Engineer: A glycine, its backbone unshielded by any side chain, sits in a loop at our site on the target, a phage tail fibre protein N-terminal domain-containing protein. The binder is an antibody Fv.

The target sequence is: MNENSVITKTRRRKLCMAASDPEKPLAVITHVAFGNGGVNGSGEPLVPLETQTALNSELARYEVESVTYPAETTARYAVTIPKDALVGEEISEAALVDSDGDVVAIKTMYPKKKDEDVSFTFEFDDEF

The starting Fv is: VH: QITLKESGPTLVKPTQTLTLTCTVSGFSLTSYGVHWIRQPPGKALEWLGVIWLDDNTAYNAAFMSRLTITKDNSKNQVVLTMNNMDPVDTATYYCARLNIDTSALDYWGQGTLVTVSS VL: DIQMTQSPSSLSASVGDRVTITCKASQDIRNYLAWYQQKPGKAPKLLIYDASSRYTGVPDRFSGSGYGTDFTFTISSLQPEDIATYFCQQSFSLRLTFGQGTKLEIK

Predicted starting complex, target first:
Amino acid sequence: MNENSVITKTRRRKLCMAASDPEKPLAVITHVAFGNGGVNGSGEPLVPLETQTALNSELARYEVESVTYPAETTARYAVTIPKDALVGEEISEAALVDSDGDVVAIKTMYPKKKDEDVSFTFEFDDEF
Amino acid sequence: QITLKESGPTLVKPTQTLTLTCTVSGFSLTSYGVHWIRQPPGKALEWLGVIWLDDNTAYNAAFMSRLTITKDNSKNQVVLTMNNMDPVDTATYYCARLNIDTSALDYWGQGTLVTVSS
Amino acid sequence: DIQMTQSPSSLSASVGDRVTITCKASQDIRNYLAWYQQKPGKAPKLLIYDASSRYTGVPDRFSGSGYGTDFTFTISSLQPEDIATYFCQQSFSLRLTFGQGTKLEIK
């Protein structure tokens, strides 16, 4: 776990309830959200806080297309940003969103500009 | 010893393109990002954009369709180009250096007033 | 965009007075806040960074405090040379935004 990623308190609570209450099953991850609020004014990635419930500046969300397991306790979620979407935007943060609409994991990164007429496949590794 | 200085035209007609040059001394453009900020008369400062040491840029969304920032490290120059000027773009234009350690603009140019009128 | 609301817009005080200016951010900006002094016809000059740290060469009478959304700038004993407009500025986001300024006069 690095300083540019976090599991949210919302997720920790939901994991606790899912393990202990049969009427509160864990919601599955359905989307990856992207934003341009992941860096500070000097362009350095912000350390995400576990108390966050949202990205700092969300631009869009995309449905998870596939899940793979590159390691025993790692789930890899893949989404595609279409060629006509987010053109000219500088993506610096991403989040996992569950079927309840809750943000459950956040990571920040140096900005990457989305070029016109290029689709971009993004993989979010969820490590336990 | 660290200086930044804006130069370029002070009068521009509506629809014309503005080109301003920021000449820096006392630091390297390969080590610091340079920001462009403007201040309309009697109004707050407005951030326009930045060019970082690695030549990546970011722009204020309100201006990104008509704003370009470039640089030449060997000439110590950063260039702002702004297309389709309008009278509301009348302002003093500054270039400034951001210090990563403070996340603040520690050195500013003196500014140049650009008037946009017919 | 993160809006910075600064108050008061102007104030008049006597030499030796304690002066307080406030700045409120529209969202949590942690401590990513700077204060600048701008004298007429001049560029801004950095006074305070990280909400409370004095920049090199800035006199001890200037100070700042706050975290999150509410920030305060203080001049402990006003001097004649402190006539200026003072601005706050957030650097929590890439798009820097500034307060509208507080014009300080000596009566």

Analyst: Every structure and every effect on binding here is computed by a predictive model, and none is measured. Numbering runs sequentially along each chain, following no antibody scheme. Binder residues carry VH or VL; the rest, like that glycine, Gly41, are the target's. Each trial modifies the template, the best design so far.

Engineer: What does VH W52Y + VL S91E + VL F92Y do to target engagement?

Analyst: Predicted engagement is far weaker. In the template, VH Trp52 hydrogen-bonds to the Ser42 backbone, VL Ser91 bonds backbone to backbone with Gly41, and VL Phe92 rests against Leu46 and Asn56. The variant has no reliable placement, so its contacts cannot explain the drop.

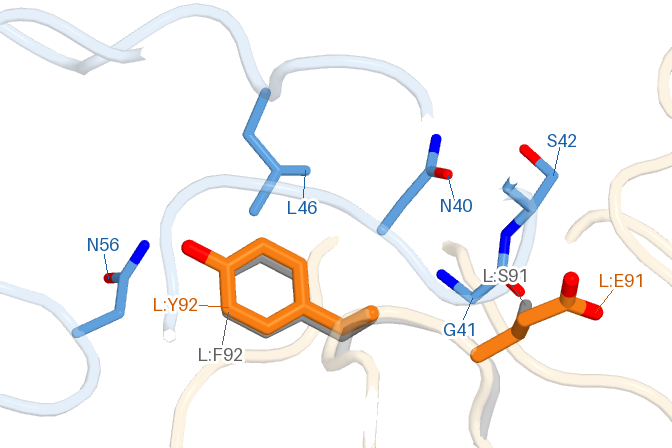
VL F92Y + VL S91E is laid onto the template's pose near Gly41, Leu46 and Asn56, with old side chains gray, new ones orange and target residues blue. Each close-up shows one of several predicted models, with close polar atoms joined by dashes; the text counts only contacts that most of the models share.

Engineer: In which direction does VL R30P + VL S91D + VL F92Y push binding?

Analyst: Downward, in the prediction, with no dependable pose. VL Arg30 normally bonds to the Val47 backbone and lies against Leu49. Proline cannot donate a hydrogen bond, though either other mutation could also be responsible.

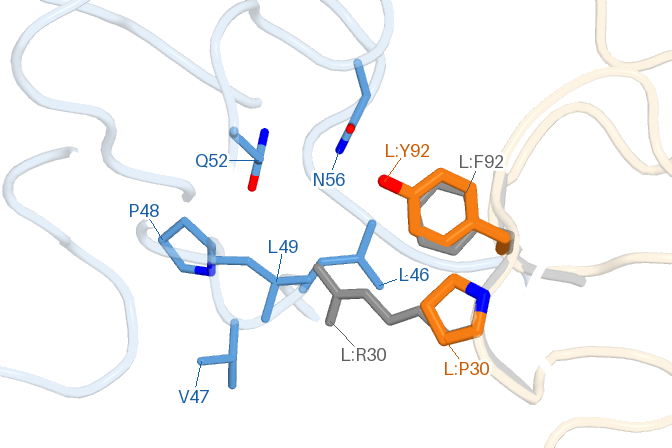
VL F92Y + VL R30P is overlaid on the template's pose beside Leu46, Val47, Leu49 and Asn56.

Engineer: Would ordering VH W52L + VH L98I give me a better binder?

Analyst: Yes, a better one is predicted, and it becomes the template. VH Leu52 gives up tryptophan's bond to Ser42 and only grazes the loop, while VH Ile98 meets Gly41 and Ser42 as leucine did. These contacts don't explain the gain.

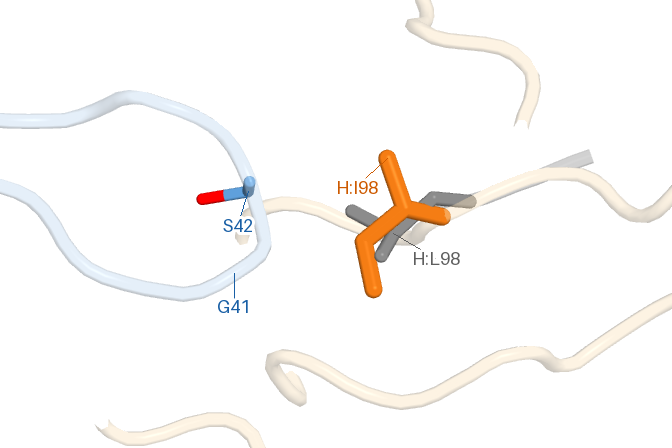
VH L98I is shown with Gly41 and Ser42.

Engineer: Predict the consequence of VH S103N + VL L96Y for engagement.

Analyst: Stronger engagement is expected, so both carry forward. The old residues hardly reach the target. Now VH Asn103 hydrogen-bonds to Ser42, and VL Tyr96 covers Gly41 and bonds to its backbone. Packing against Gly41 also passes from VH Ile98 to VL Leu94. Longer polar side chains plausibly satisfy the loop's exposed polar groups, but neither mutation is isolated.

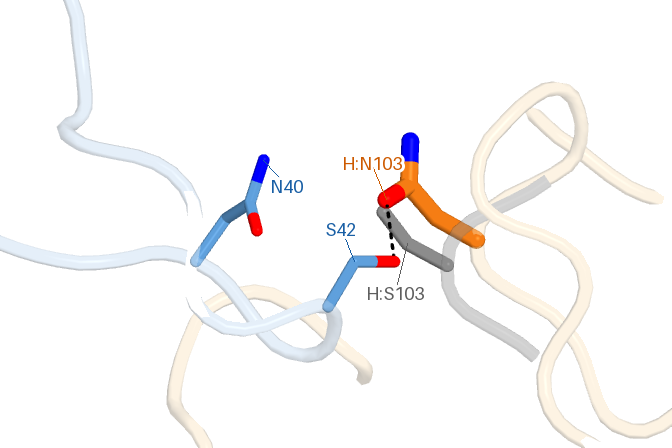
VH S103N is shown with Asn40 and Ser42.

Engineer: Which way does VL F92T + VL Y96V move binding?

Analyst: Sharply downward, as modelled, and the pose is uncertain. Two aromatic rings give way to short branched side chains, which may cost both the packing against Leu46 and the tyrosine's bond to Gly41.

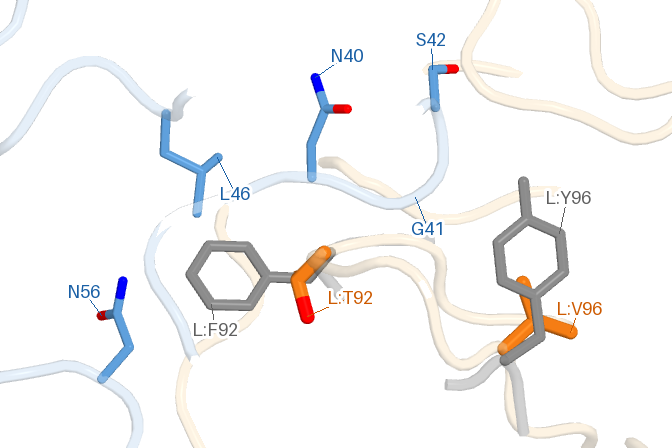
VL F92T + VL Y96V is overlaid on the template's pose near Gly41, Leu46 and Asn56.

Engineer: Would VH I98T + VH N103H + VL R30L be a better binder to order?

Analyst: No, it is predicted to be far worse. It alters two residues touching Ser42 and the arginine bonded to Val47. With no trustworthy pose, I cannot divide the blame.

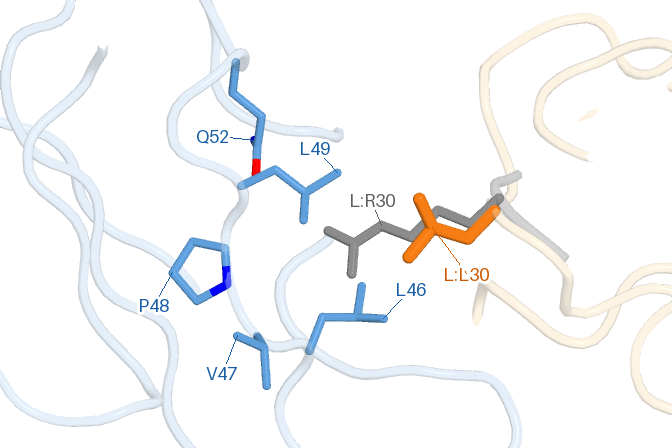
VL R30L is overlaid on the template's pose beside Val47 and Leu49.

Engineer: What happens to engagement with VH I100Q + VH N103Y + VL S91Q?

Analyst: It is computed to be much weaker. The template residues contact Gly41, Ser42 and Glu44, but this Fv docks differently: VH Gln100 bonds to Glu123, VH Tyr103 to the Thr121 backbone, and VL Gln91 to Lys112. New hydrogen bonds elsewhere apparently don't make up for the loop contacts.

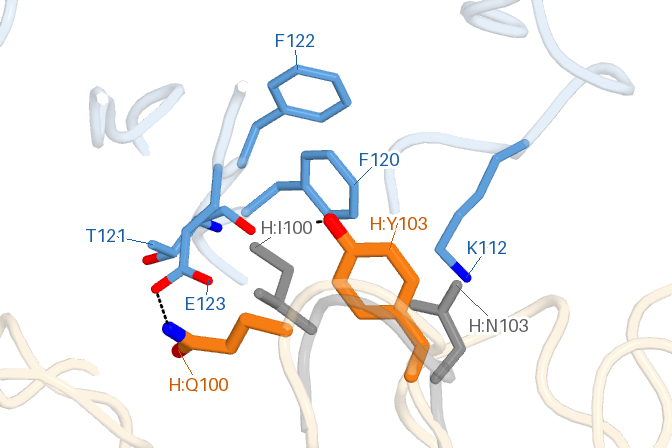
VH N103Y + VH I100Q appears near Lys112, Thr121 and Glu123, with the old binder laid onto the new pose.

Engineer: Where does VL R30T + VL Y96L push binding?

Analyst: Far downward, by prediction, with no settled pose. Threonine is probably too short to reach Val47 as arginine does, and leucine lacks tyrosine's hydroxyl for bonding to Gly41. Either could matter.

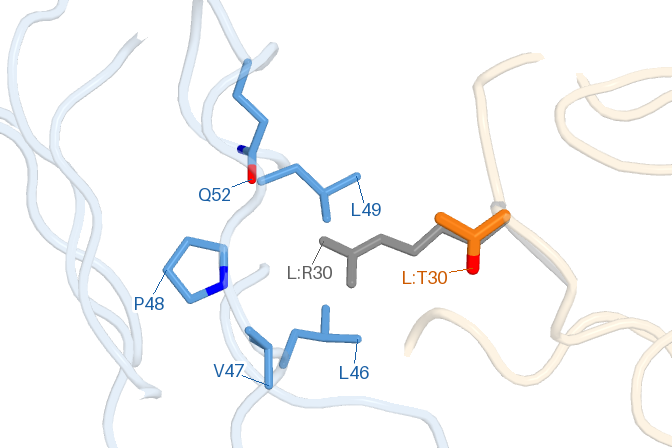
VL R30T is overlaid on the template's pose beside Val47 and Leu49.

Engineer: Would ordering VH I98R + VH N103G improve on what I have?

Analyst: No, expect a much worse binder, with no credible placement. Both template residues contact Ser42. Arginine may crowd a charge against the loop, while glycine removes the hydrogen-bonding amide.

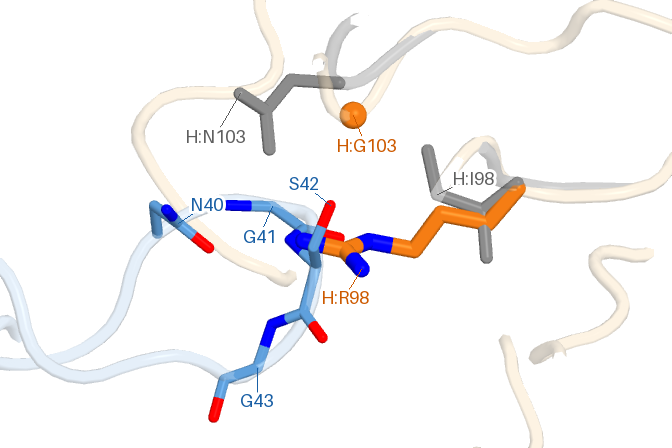
VH I98R + VH N103G is overlaid on the template's pose along Asn40 to Gly43.

Engineer: Predict how VH T57W + VH I100K + VL Y96L affects engagement.

Analyst: Modelled engagement is stronger, and all three enter the template. VH Thr57 only brushes Glu90, whereas VH Trp57 lies against Lys113 on a strand and makes a backbone hydrogen bond with it. A broad ring suits lysine's long aliphatic stem. VH Lys100 keeps isoleucine's contact with Glu44, bringing a complementary charge, but drops Ser42.

VL Leu96 loses the bond to Gly41, yet VH His35 gains one. VH Leu52 now meets Gly43, and VH Asn56 bonds to the Pro111 backbone. The wider footprint may explain the gain, though no single mutation can claim it.

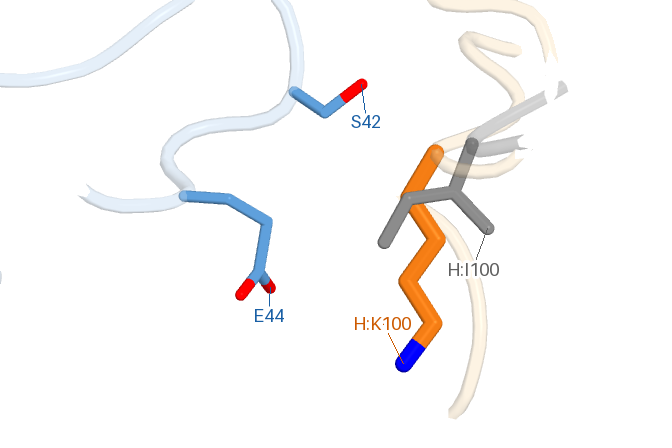
VH I100K is shown with Ser42 and Glu44.

Engineer: In which direction does VH K100T + VL L94S take binding?

Analyst: Steeply downward, in the model. VH Thr100 touches Ser42 instead of Glu44. VL Leu94 packs against Val39 and Gly41 and pairs backbones with Val39, whereas serine scarcely reaches them. The bonds to Pro111 and Lys113 also go, as does the Gly43 packing, suggesting that these contacts depend on one another.

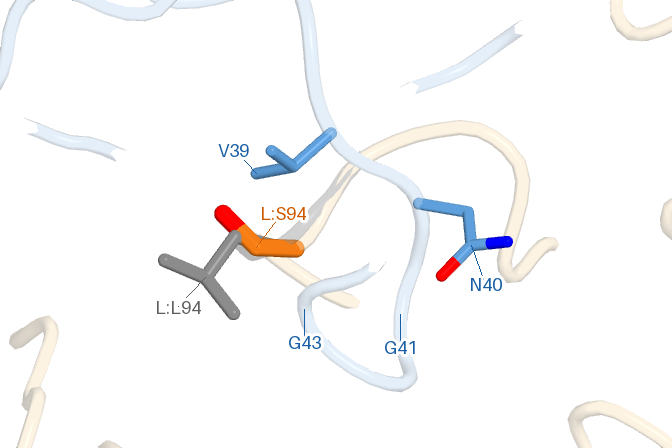
VL L94S is shown with Val39, Asn40 and Gly41.

Engineer: Would I get a better binder from VH N99S + VL L94Y?

Analyst: No, the prediction is a worse one. VH Ser99 makes a backbone bond to Ser42, which asparagine only skims. VL Tyr94 keeps leucine's packing and swaps the Val39 bond for one to Glu90, and VH Lys100 forms a salt bridge with Glu44. But VH His35 and VL Ser93 lose their bonds to Gly41, and VH Trp57 its bond to Lys113. Those losses seem to outweigh the additions.

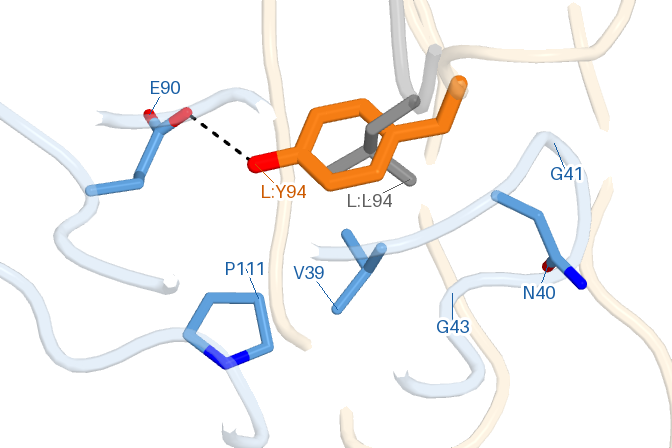
VL L94Y is shown with Val39, Gly41 and Glu90.

Engineer: What does VH K100Y + VL S91H mean for engagement?

Analyst: Much weaker predicted engagement, and an unresolved pose. Tyrosine removes the positive charge beside Glu44, and histidine may be too bulky where VL Ser91 approaches the Gly41 backbone.

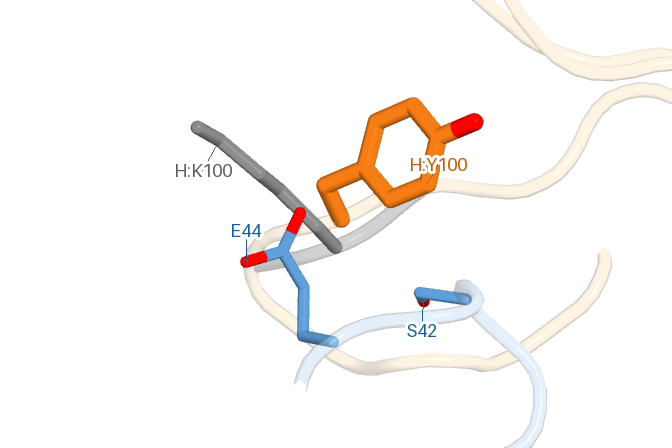
VH K100Y is overlaid on the template's pose near Ser42 and Glu44.

Engineer: Which way does VH A58Y + VH N103H + VL Y32R send binding?

Analyst: A long way down, as computed. In the template, VH Ala58 sits against Glu90, VH Asn103 bonds to Asn40 and Ser42, and VL Tyr32 covers Asn40 and Leu46. Crowding or lost aromatic packing is possible, but there is no reliable pose to check.

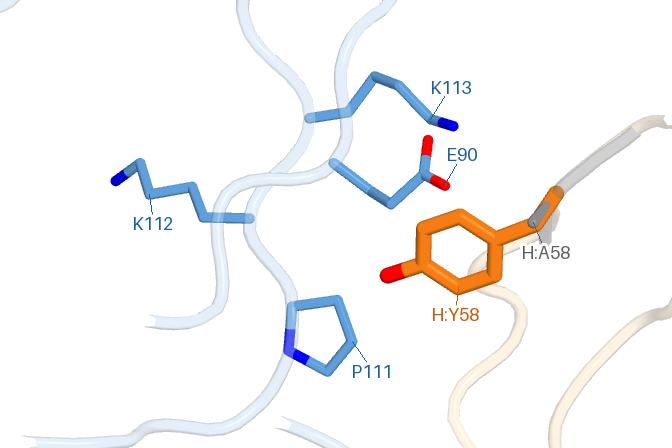
VH A58Y is overlaid on the template's pose near Glu90, Pro111 and Lys113.

Engineer: Would ordering VH H35S + VH N103S get me a better binder?

Analyst: No, a far worse one is expected. VH Ser35 loses histidine's bond to Gly41 and has no stable contact. VH Ser103 keeps the Asn40 bond and touches Gly41, but loses the Ser42 bond. The Fv shifts, and the bonds to Pro111 and Lys113 disappear. The serines may be too short to hold it in register.

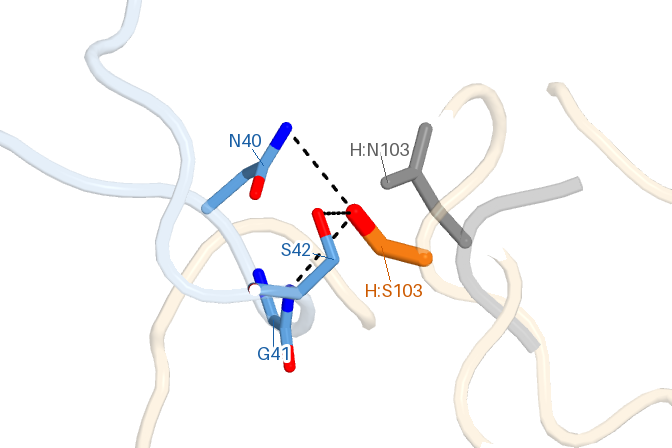
VH N103S is shown with Asn40, Gly41 and Ser42.

Engineer: Predict the consequence of VH L52R + VH I98Y.

Analyst: Weaker engagement is predicted. VH Arg52 loses leucine's packing against Gly43 and only grazes Ser42 and Glu90, while VH Tyr98 still meets Gly41 and Ser42. VH Lys100 gains the Glu44 salt bridge, but VH His35, VH Asn56 and VH Trp57 lose their hydrogen bonds. Perhaps the added bulk holds them away.

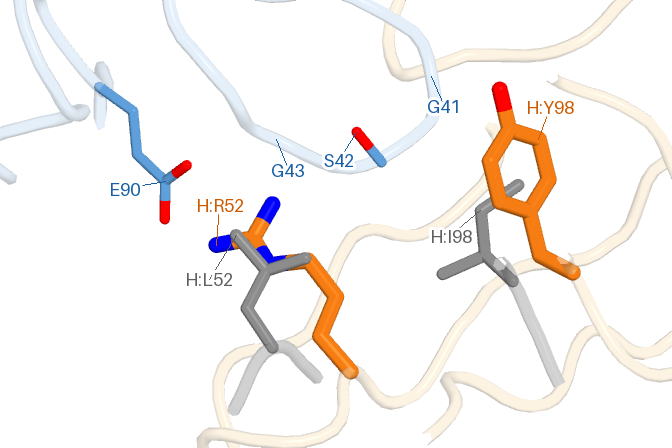
VH I98Y + VH L52R is shown with Gly41, Ser42, Gly43 and Glu90.

Engineer: In which direction does VH H35S + VH K100N push binding?

Analyst: Strongly downward, by prediction, with no convincing pose. It removes the histidine bonded to Gly41 and the lysine against Glu44. Both variants with VH Ser35 fare badly, which implicates that mutation without isolating it.

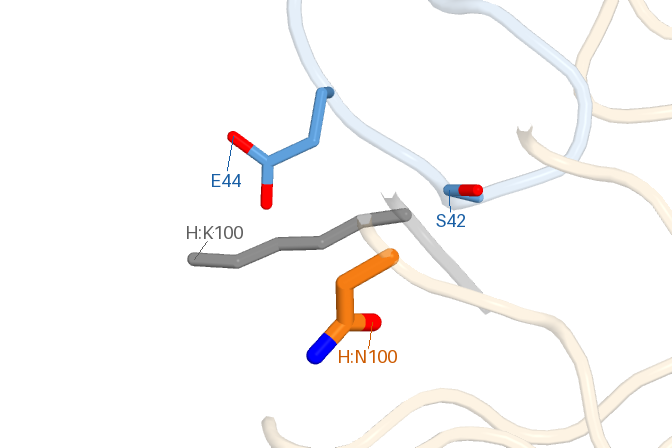
VH K100N is overlaid on the template's pose near Ser42 and Glu44.

Engineer: Which design ranks highest overall?

Analyst: The one carrying VH W52L + VH T57W + VH L98I + VH I100K + VH S103N, with VL back at its starting sequence. Its predicted binding is far better than the start's, and its interface is modelled with confidence.

Its sequence is: VH: QITLKESGPTLVKPTQTLTLTCTVSGFSLTSYGVHWIRQPPGKALEWLGVILLDDNWAYNAAFMSRLTITKDNSKNQVVLTMNNMDPVDTATYYCARINKDTNALDYWGQGTLVTVSS VL: DIQMTQSPSSLSASVGDRVTITCKASQDIRNYLAWYQQKPGKAPKLLIYDASSRYTGVPDRFSGSGYGTDFTFTISSLQPEDIATYFCQQSFSLRLTFGQGTKLEIK

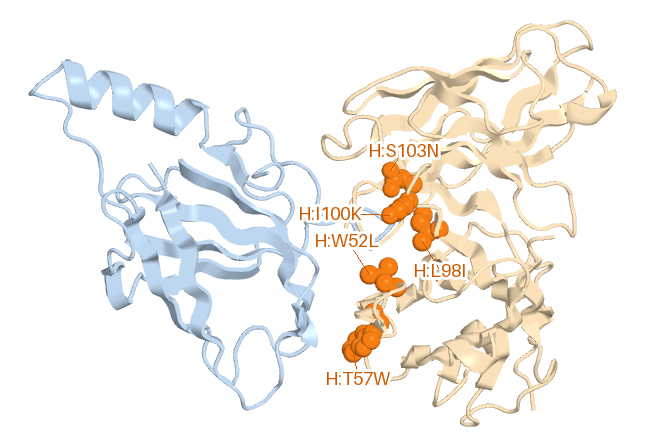
The whole final complex shows the target in pale blue, the binder in pale orange and side chains that differ from the start as orange spheres.

Engineer: So what does this target want from a binder?

Analyst: The predictions favor hydrogen bonds to the loop around Gly41, especially its backbone. VH His35 and the backbones of VL Ser91 and VL Ser93 bond to Gly41, while the amide-bearing VH Asn103 engages Asn40 and Ser42. Around them, the favored packing is aliphatic: VH Leu52, VH Ile98 and VL Leu94.

Further out, they favor aromatic VL Tyr32 and VL Phe92 against Leu46, and long, positive side chains: VL Arg30 at Val47, VH Lys100 beside Glu44, and VL Arg95 in a salt bridge with Glu90. Polar VH Asn56, aromatic VH Trp57 and small VH Ala58 extend the interface over Pro111, Lys113 and Glu90.

They argue against larger residues at VL position 91, shortening VH His35, replacing VL Arg30 or VH Asn103, and gaining a salt bridge at the cost of backbone hydrogen bonds. Because every trial combines mutations, each single-position preference remains an inference.